# Fitting a nanobody to a charged, helical face of stress-induced-phosphoprotein 1

This site on stress-induced-phosphoprotein 1 from Strongyloidea poses a problem of mixed chemistry. Its helices display glutamates and arginines beside leucines, with isoleucines on a nearby loop. A binder has to cover the greasy surfaces without stranding the charges away from water or a partner. All structures and outcomes here are computed predictions, and none comes from an experiment.

The target, possibly a single domain of the protein: MTGENCIKRDPKFVKGYIRKGAVLTAMREWTKAKRAYEDALTIDPSNVEAIEGLRNCFCSNDEDPEKARERALEDPEVQAILRDLGMRLLLEQMSQDPGAVREHLQNPDIAAKLLKLREAGIIQMR

The starting binder, a 113-residue nanobody: QVQLQESGGGLVQPGGSLRLSCAASGTDFDLFAAGWYRQAPGKERELVASIITTGNTFYAESVEGRFTISRDNVKNTLYLQMNSLKPEDTAMYYCRDFLDKSWGQGTQVTVSS

In silico complex, binder last:
């Protein structure tokens, strides 16, 4: 008697992957969330929570991440911001000293440009 | 005149490593927003990795964990370290400066036993 069912019936392993998938979905890390739900389905292929979680990942973001990154870098507004020598210096300053950016955020024009870059996924502001 | 010159391609076994380099010539280049693309025969050119300034990187899922993009500010050179190479990585690899909209002429990477 071959018992392939003994290992794959542990509901705690499946629930662990489902919780991981749900956390990653809330963080909008769709690729990692997809992998977590797929891991759950490897253990329990009929698991309803994992199937629904995976469906939500596809419905929420079906764009290829490579295409999304390329589109962001080719966006004319992003390009104009990244060509601006003042913005380039500011971005280099931010990478070396994140606290310095707060003074620049008081300028509405600079704040709008930084928000555009963050929305496009080009920078992270913490 | 700004030109991008790729180098470091070649023939390598599966599991092997290569380091690609992209040197920019000219007085006004800085590769502030740059990346690597690849094109396999009969396929579209695809983005493999990109870098902005010194720390904002992006990797295609198919290469994440195996490839590393980096930039040497002193030499104004872009690198792609490719580890654990697979036959599926066989392609012509191109360097791109997104702001100058410049492309290199490419360097061939062939992974076969």
């Amino acid at each position: 008697m071959t018992g392939e069912n003994c290992i794959k019936r542990d509901p705690k392993f499946v629930k662990g992957y489902i919780r991981k998938g749900a956390v990653l979905t809330a963080m909008r890390e769709w690729t990692k969330a997809k992998r977590a739900y797929e891991d759950a389905l490897t253990i329990d292929p009929s698991n309803v929570e994992a199937i629904e979680g995976l469906r939500n990942c596809f419905c929420s973001n079906d764009e290829d991440p490579e295409k999304a990154r390329e589109r962001a870098l080719e966006d004319p507004e992003v390009q104009a911001i990244l060509r601006d020598l003042g913005m380039r210096l500011l971005l280099e300053q931010m990478s070396q000293d994140p606290g310095a950016v707060r003074e620049h955020l008081q300028n509405p024009d600079i704040a709008a440009k930084l928000l555009k870059l963050r929305e496009a996924g080009i920078i992270q502001m913490r | 005149q700004v030109q991008l010159q790729e180098s470091g391609g070649g023939l390598v076994q599966p599991g092997g490593s290569l380091r690609l380099s992209c040197a920019a010539s000219g007085t006004d280049f800085d590769l502030f927003a740059a990346g690597w693309y690849r094109q396999a025969p009969g396929k579209e050119r695809e983005l493999v990795a990109s870098i902005i300034t010194t720390g904002n990187t992006f990797y295609a899922e198919s290469v994440e964990g195996r490839f590393t993009i980096s930039r040497d500010n002193v030499k104004n050179t872009l690198y792609l370290q490719m580890n654990s190479l697979k036959p599926e990585d066989t392609a012509m690899y191109y360097c791109r400066d997104f702001l100058d909209k410049s492309w290199g002429q490419g360097t061939q990477v062939t992974v076969s036993s």

Numbering runs sequentially along each chain and follows no antibody scheme. CDR1, CDR2 and CDR3 are the nanobody's variable loops. In each round, a script mutates the best design so far, the incumbent, and the variant is compared with it.

## Round 1: Phe98 to Met

Per the model, Phe98 to Met probably lowers affinity sharply. In the incumbent, this CDR3 ring rests against the target's Leu73 while its backbone hydrogen-bonds to Gln79. The variant cannot be placed reliably on the target. Methionine is also hydrophobic, so the position may need the shape of a ring.

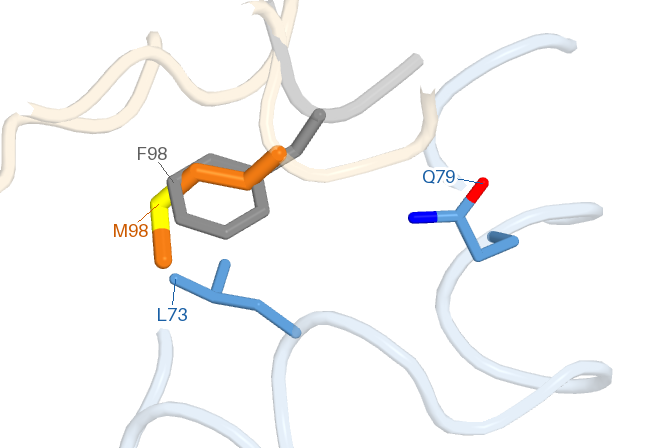
Phe98 to Met, overlaid on the earlier pose near Leu73 and Gln79, with the old side chain gray, the new one orange and target residues blue. The close-ups each come from a single predicted structure, whose polar contacts are dashed; the description keeps to bonds found in a majority of the models.

## Round 2: Phe98 to Leu

On this prediction, Phe98 to Leu would make binding much weaker. Again no dependable complex emerges. With both a flexible and a branched aliphatic side chain falling short, the likely inference is that the target's Leu73 suits a broad, flat partner. The incumbent keeps Phe98.

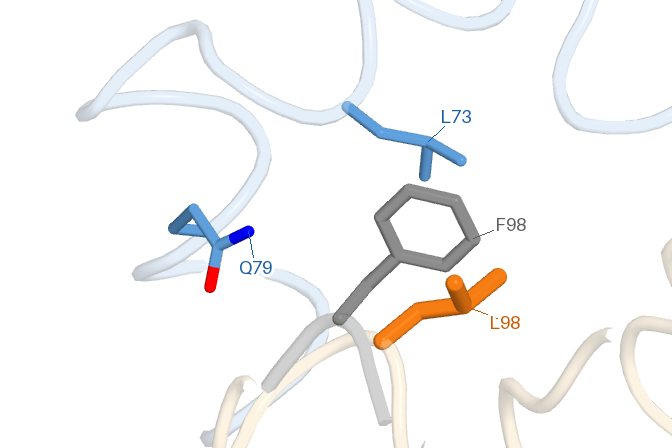
Phe98 to Leu beside the target's Leu73 and Gln79.

## Round 3: Ile52 to Met, Asn56 to Leu, Arg96 to His, Leu99 to His

The way I see it, Ile52 to Met, Asn56 to Leu, Arg96 to His and Leu99 to His together are a large predicted loss. The model finds no convincing pose, and the set is dropped.

In the incumbent's CDR2, Ile52 touches the target's Leu73 and Ile122, and Asn56 hydrogen-bonds to Arg69 and the Ile122 backbone. In CDR3, Arg96 forms a salt bridge with the target's Glu74, while Leu99 lies against Leu82 and Arg83. The mutations disturb hydrogen bonding, charge and packing at once, so none can be singled out.

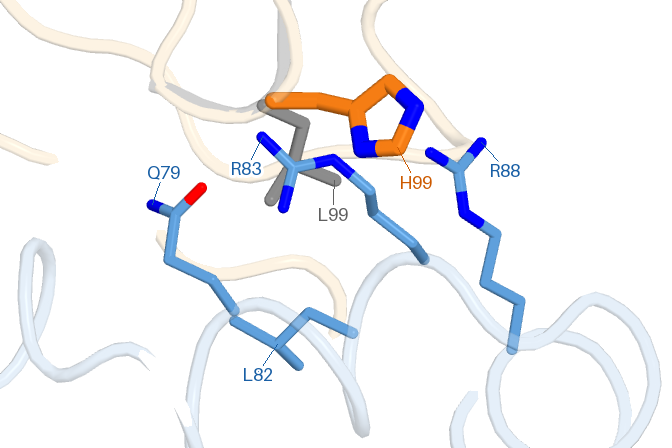
Leu99 to His, overlaid on the earlier pose among the target's Gln79, Leu82, Arg83 and Arg88.

## Round 4: Ile52 to Val

Per the model, Ile52 to Val probably boosts affinity, and the variant becomes the incumbent. Valine keeps the contact with the target's Ile122 and gives up the one with Leu73. Lost contact does not itself explain a gain, but a side chain one carbon smaller may let CDR2 settle more comfortably.

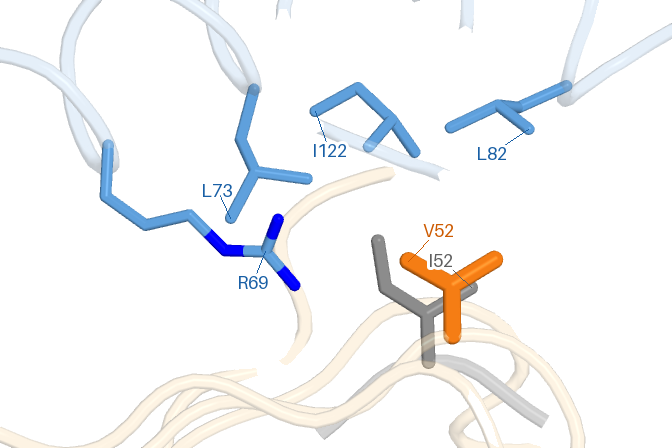
Ile52 to Val with the target's Arg69, Leu73, Leu82 and Ile122.

## Round 5: Asp30 to Pro

On this prediction, Asp30 to Pro would leave binding about the same. The CDR1 aspartate forms a salt bridge with the target's Arg88, whereas proline makes no lasting contact. However, the binder's Phe29 now lies against the target's Leu85 and Arg88, and its backbone hydrogen-bonds to Arg88. This may offset the lost charge pair. The incumbent retains Asp30.

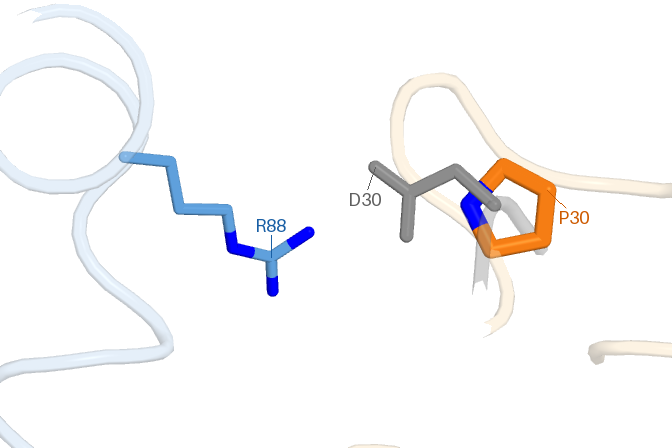
Asp30 to Pro next to the target's Arg88.

## Round 6: Ala33 to Tyr

As I read the prediction, Ala33 to Tyr is a heavy loss for binding. This CDR1 alanine only grazes the target's Leu82, and with tyrosine the complex becomes too uncertain to interpret. A light contact need not mean spare room: the ring may crowd the target or the neighboring binder loops. Ala33 stays.

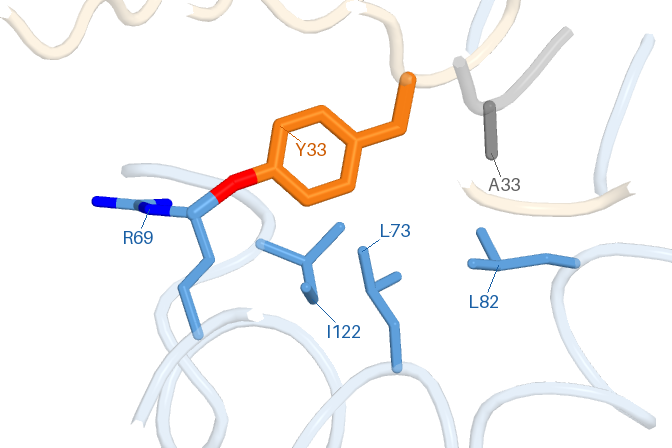
Ala33 to Tyr with the target's Arg69, Leu73, Leu82 and Ile122.

## Round 7: Ala33 to Tyr, Ser50 to Asn, Thr54 to Ser, Asn56 to Asp

Per the model, combining Ala33 to Tyr, Ser50 to Asn, Thr54 to Ser and Asn56 to Asp probably cuts affinity severely. No reliable pose results, and the incumbent stands.

In its CDR2, Ser50 hydrogen-bonds to the target's Arg69, Thr54 does so to Ser95, and Asn56 now rests against Ile122. Because Tyr33 is already damaging alone, we learn only that these CDR2 mutations do not rescue it.

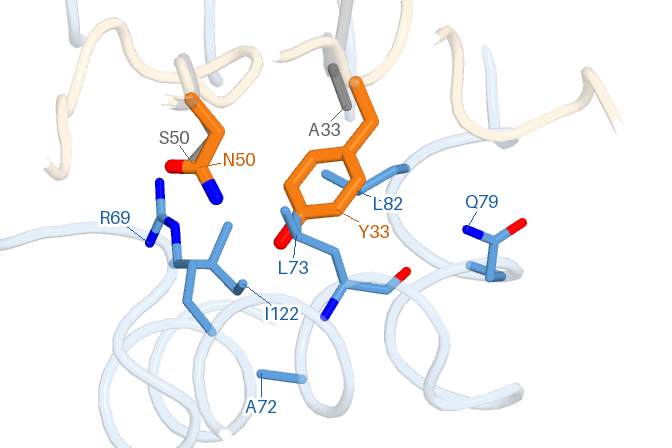
Ala33 to Tyr and Ser50 to Asn, overlaid on the earlier pose with the target's Arg69, Ala72, Leu73, Gln79, Leu82 and Ile122.

## Round 8: Asp30 to Ser

On this prediction, Asp30 to Ser would weaken binding greatly. Serine removes the charge that pairs with the target's Arg88, and the variant has no trustworthy placement. Yet proline removes that charge at little cost. Perhaps its rigid ring holds CDR1 in a shape that compensates, which serine cannot do. The mutation is discarded.

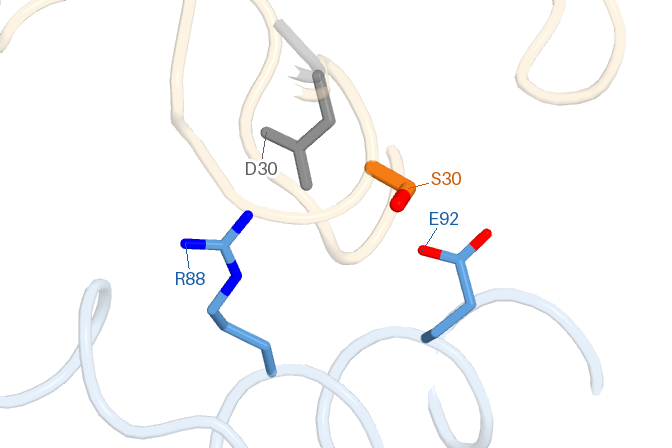
Asp30 to Ser, overlaid on the earlier pose near the target's Arg88 and Glu92.

## Round 9: Phe32 to Leu

To my eye, Phe32 to Leu is a major predicted loss. The CDR1 ring lies against the target's Arg88 and Leu91, and with leucine the model cannot settle on a complex. An aromatic face suits both an arginine and an aliphatic neighbor, a double role that leucine probably fills poorly. Phe32 remains.

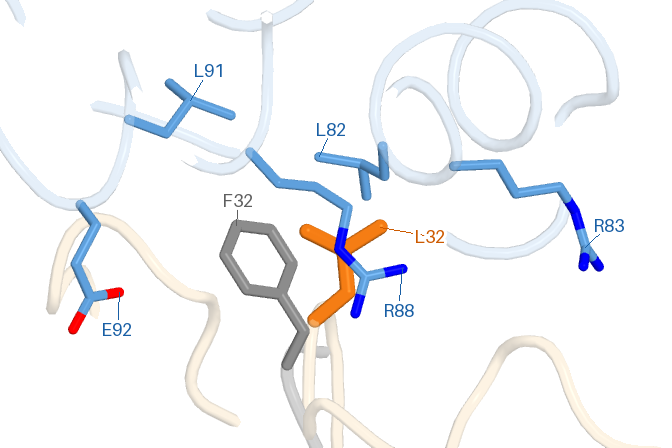
Phe32 to Leu, overlaid on the earlier pose with the target's Leu82, Arg83, Arg88, Leu91 and Glu92.

## Round 10: Gly55 to Arg, Phe58 to Tyr, Phe98 to Tyr, Leu99 to Phe

Per the model, Gly55 to Arg, Phe58 to Tyr, Phe98 to Tyr and Leu99 to Phe together probably lower affinity, so none is kept.

The local contacts look attractive. Arg55 leans on the target's Ser95, which glycine only brushes. Tyr58 keeps its hold on Pro65, Glu66 and Arg69 and adds a hydrogen bond to the Glu66 backbone. Tyr98 preserves the phenylalanine's contacts, and Phe99 extends beyond the target's Leu82 to Gln79 and Arg83.

Elsewhere, the binder's Glu46 comes close to the target's Glu66. Repulsion there may contribute, as may the cost of burying new hydroxyls, but the cause is unresolved.

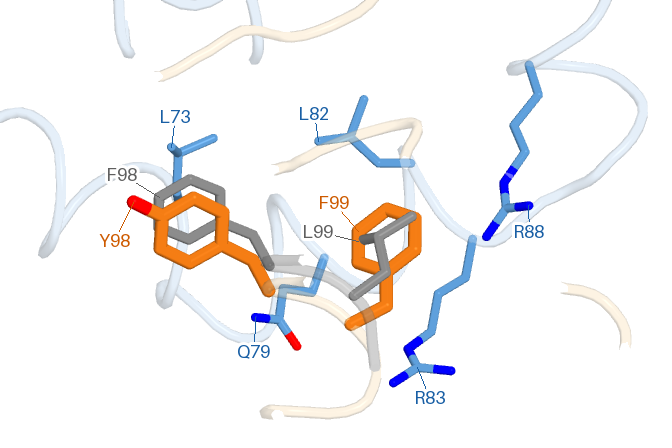
Leu99 to Phe and Phe98 to Tyr with the target's Leu73, Gln79, Leu82, Arg83 and Arg88.

## Round 11: Phe58 to Asn

On this prediction, Phe58 to Asn would make binding far weaker. The CDR2 ring covers the target's Pro65, Glu66 and Arg69, and the variant yields no credible pose. Charged residues have nonpolar stems, and a small amide probably cannot cover those stems and the proline as a ring does. The incumbent is unchanged.

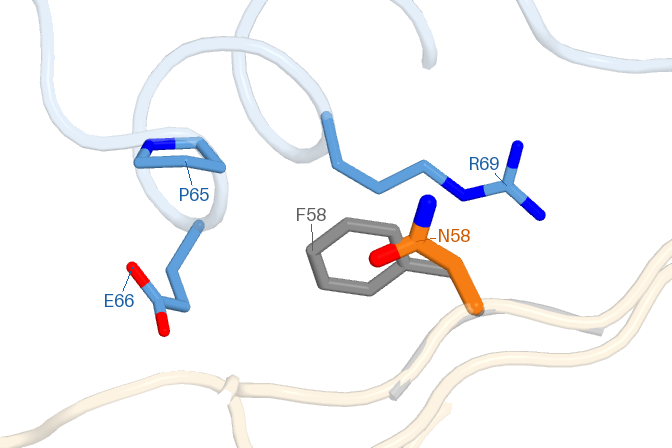
Phe58 to Asn, overlaid on the earlier pose beside the target's Pro65, Glu66 and Arg69.

## Round 12: Phe58 to Arg

The way I see it, Phe58 to Arg is another large predicted loss, again without a dependable complex. Arginine could in principle pair with the target's Glu66, but it would also sit near the target's Arg69. Taken with asparagine, the result suggests that this patch prefers a nonpolar cover. Phe58 stays.

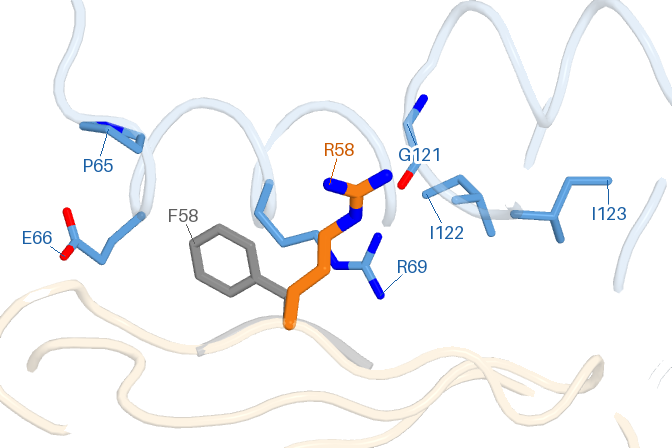
Phe58 to Arg, overlaid on the earlier pose with the target's Pro65, Glu66, Arg69, Gly121, Ile122 and Ile123.

## Round 13: Asn56 to Phe

Per the model, Asn56 to Phe probably raises affinity, and this variant takes over as incumbent. Where asparagine touches the target's Ile122, phenylalanine reaches Leu91, Met94, Ser95 and Ile123. The binder's Ser50 loses its hydrogen bond to the target's Arg69, but burying this largely hydrophobic patch between helix and loop seems to outweigh that cost.

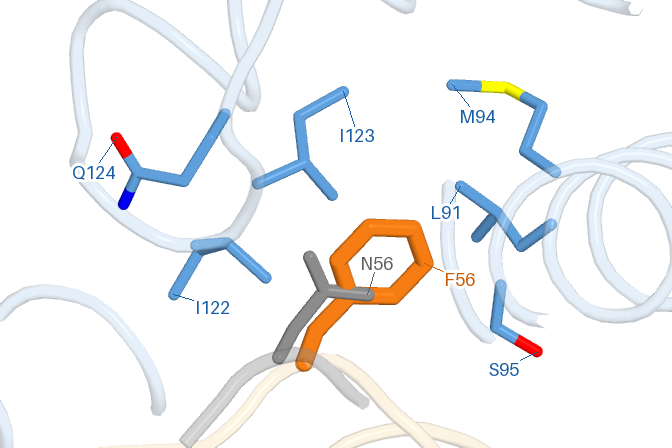
Asn56 to Phe among the target's Leu91, Met94, Ser95, Ile122, Ile123 and Gln124.

## Round 14: Phe32 to Leu

On this prediction, Phe32 to Leu would make the new incumbent bind much more weakly. This time there is a pose to inspect. Leucine keeps the ring's contacts with the target's Leu82 and Arg88 but misses Leu91. The binder's Thr53 picks up Leu91, while its Leu99 stops packing against the target's Arg83. The ring's reach appears to matter in both backgrounds, and it is retained.

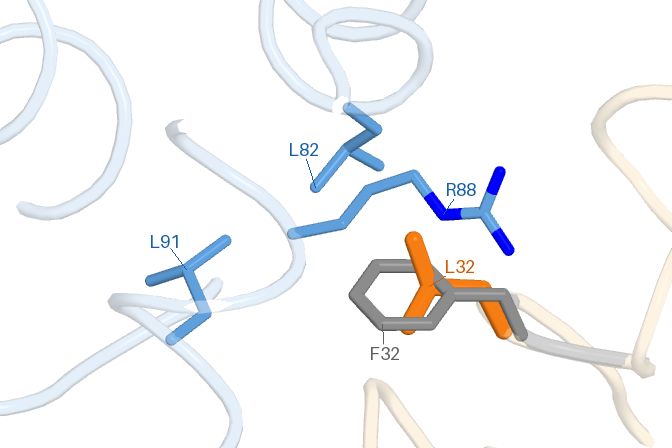
Phe32 to Leu with the target's Leu82, Arg88 and Leu91.

## Round 15: Leu99 to Thr

As I read the model, Leu99 to Thr is a steep loss for binding. Leucine spans the target's Gln79, Leu82 and Arg83. Threonine keeps only Arg83, including the hydrogen bond from the binder's backbone.

The effects spread: the binder's Phe58 leaves the target's Pro65 and Glu66 for Gly121, and framework Leu47 loses the target's Arg69. A short, polar side chain probably anchors CDR3 too loosely to hold the original orientation. Leu99 stays.

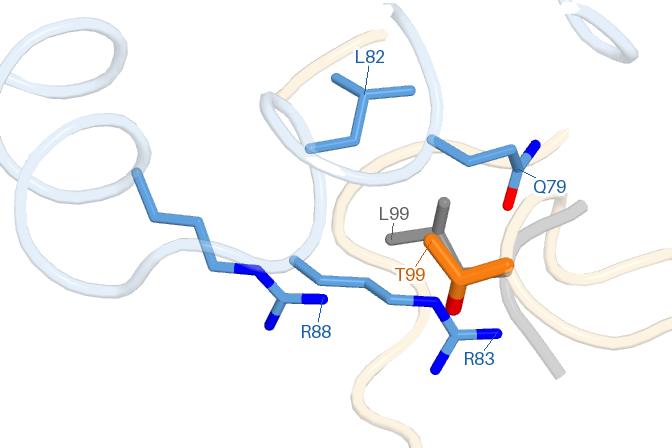
Leu99 to Thr beside the target's Gln79, Leu82, Arg83 and Arg88.

## Round 16: Phe29 to Glu, Asp30 to Pro, Gly55 to Ala, Lys101 to Asn

Per the model, Phe29 to Glu, Asp30 to Pro, Gly55 to Ala and Lys101 to Asn together probably boost affinity. All four pass into the new incumbent.

Pro30 gives up the salt bridge to the target's Arg88, while position 29, previously without steady contact, hydrogen-bonds to Arg88 through its backbone, as in round 5. Ala55 makes firmer contact with the target's Ser95 than glycine does, and the binder's Thr53 gains the target's Leu91 as Phe56 releases it. Neither residue at CDR3 position 101 engages the target consistently. Proline alone is neutral in an earlier background, and the credit here belongs to the set.

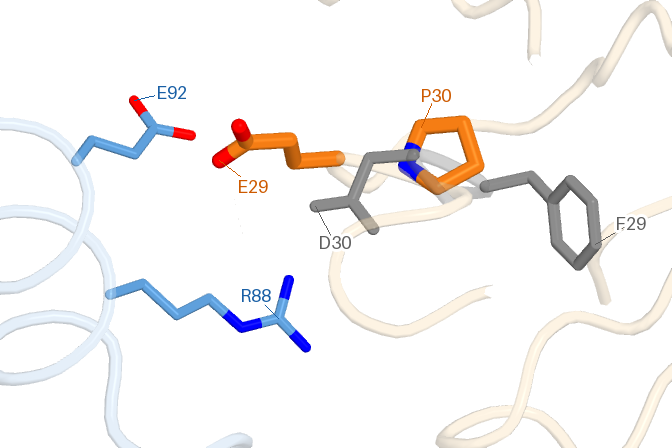
Phe29 to Glu and Asp30 to Pro near the target's Arg88 and Glu92, with the old binder overlaid on the new pose.

## Round 17: Glu29 to Met, Val52 to Ser, Phe58 to Leu, Leu99 to His

On this prediction, Glu29 to Met, Val52 to Ser, Phe58 to Leu and Leu99 to His would together make binding far weaker. The variant cannot be positioned with confidence and is set aside.

Serine and histidine bring polarity to positions facing the target's Ile122 and Leu82, respectively. Leucine removes the ring over the target's Pro65, and methionine alters the residue whose backbone meets Arg88. Any of these could contribute.

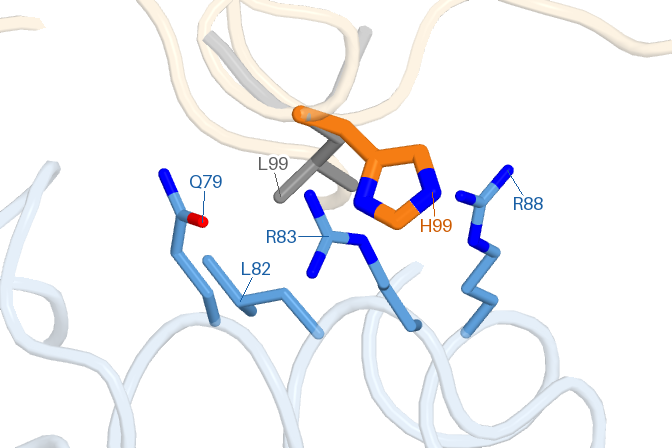
Leu99 to His, overlaid on the earlier pose with the target's Gln79, Leu82, Arg83 and Arg88.

## Round 18: Arg96 to Ser

To my eye, Arg96 to Ser is a severe predicted loss. The incumbent's arginine forms salt bridges with the target's Glu70 and Glu74, whereas serine has no steady partner. The binder's Tyr37 also loses its hydrogen bond to Glu70, although the backbone of binder Leu47 gains one. The acidic patch appears to need a long, positive side chain, so Arg96 remains.

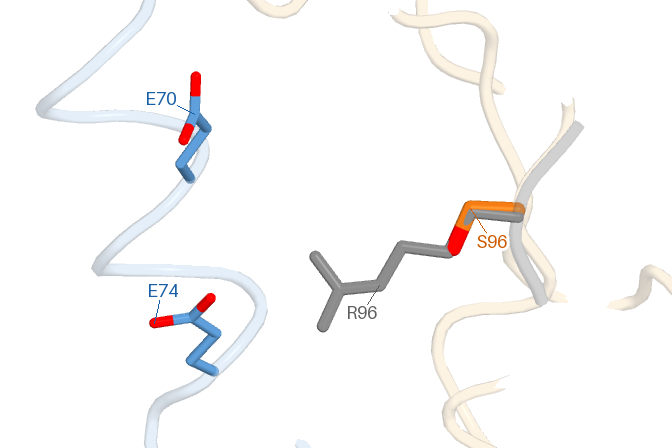
Arg96 to Ser facing the target's Glu70 and Glu74.

## Round 19: Leu99 to Pro

Per the model, Leu99 to Pro probably lowers affinity, and the incumbent holds. Proline still touches the target's Leu82 and Arg83 and keeps the backbone hydrogen bond to Arg83, but it loses Gln79. The binder's Tyr37 also parts from the target's Glu70, and its Glu29 from Arg88. Proline's hold on Leu82 may explain why its penalty is milder than threonine's, though the two are tested on different incumbents.

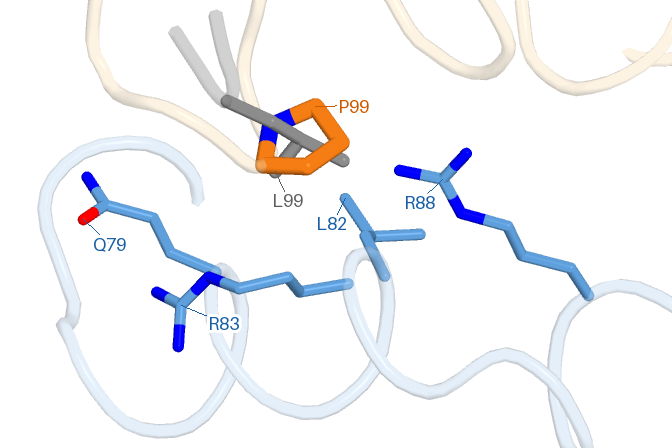
Leu99 to Pro with the target's Gln79, Leu82, Arg83 and Arg88.

## The best design and what the target asks for

The best design overall comes from round 16. It carries Phe29 to Glu, Asp30 to Pro, Ile52 to Val, Gly55 to Ala, Asn56 to Phe and Lys101 to Asn. Its interface is modelled with confidence, and it is predicted to bind far better than the starting nanobody.

Its sequence: QVQLQESGGGLVQPGGSLRLSCAASGTDEPLFAAGWYRQAPGKERELVASIVTTAFTFYAESVEGRFTISRDNVKNTLYLQMNSLKPEDTAMYYCRDFLDNSWGQGTQVTVSS

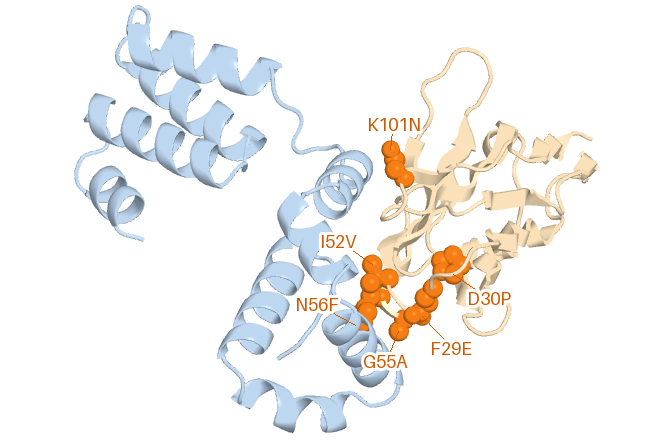
The whole final complex, with the target pale blue, the binder pale orange and side chains that differ from the start as orange spheres.

The predictions favor aromatic rings at several binder positions: Phe32 against the target's Arg88 and Leu91, Phe56 against Ser95 and Ile123, Phe58 across Pro65, Glu66 and Arg69, and Phe98 against Leu73. They also favor the compact Val52 beside the target's Ile122, and a hydrophobic side chain with the reach of Leu99 along the target's Gln79, Leu82 and Arg83.

Among charges, the clearest preference is for binder Arg96 opposite the target's Glu70 and Glu74. The target's Arg88 accepts either a salt bridge from Asp30 or, with Pro30 in place, a backbone hydrogen bond from position 29. Framework contacts also appear in the final model, including binder Tyr37 with target Glu70 and binder Glu44 with target Lys67, though neither is tested by mutation.

In the binder, the predictions argue against aliphatic replacements for the rings at 32 and 98, asparagine or arginine at 58, shorter side chains at 96 or 99, serine at 30, and a bulky ring in place of Ala33.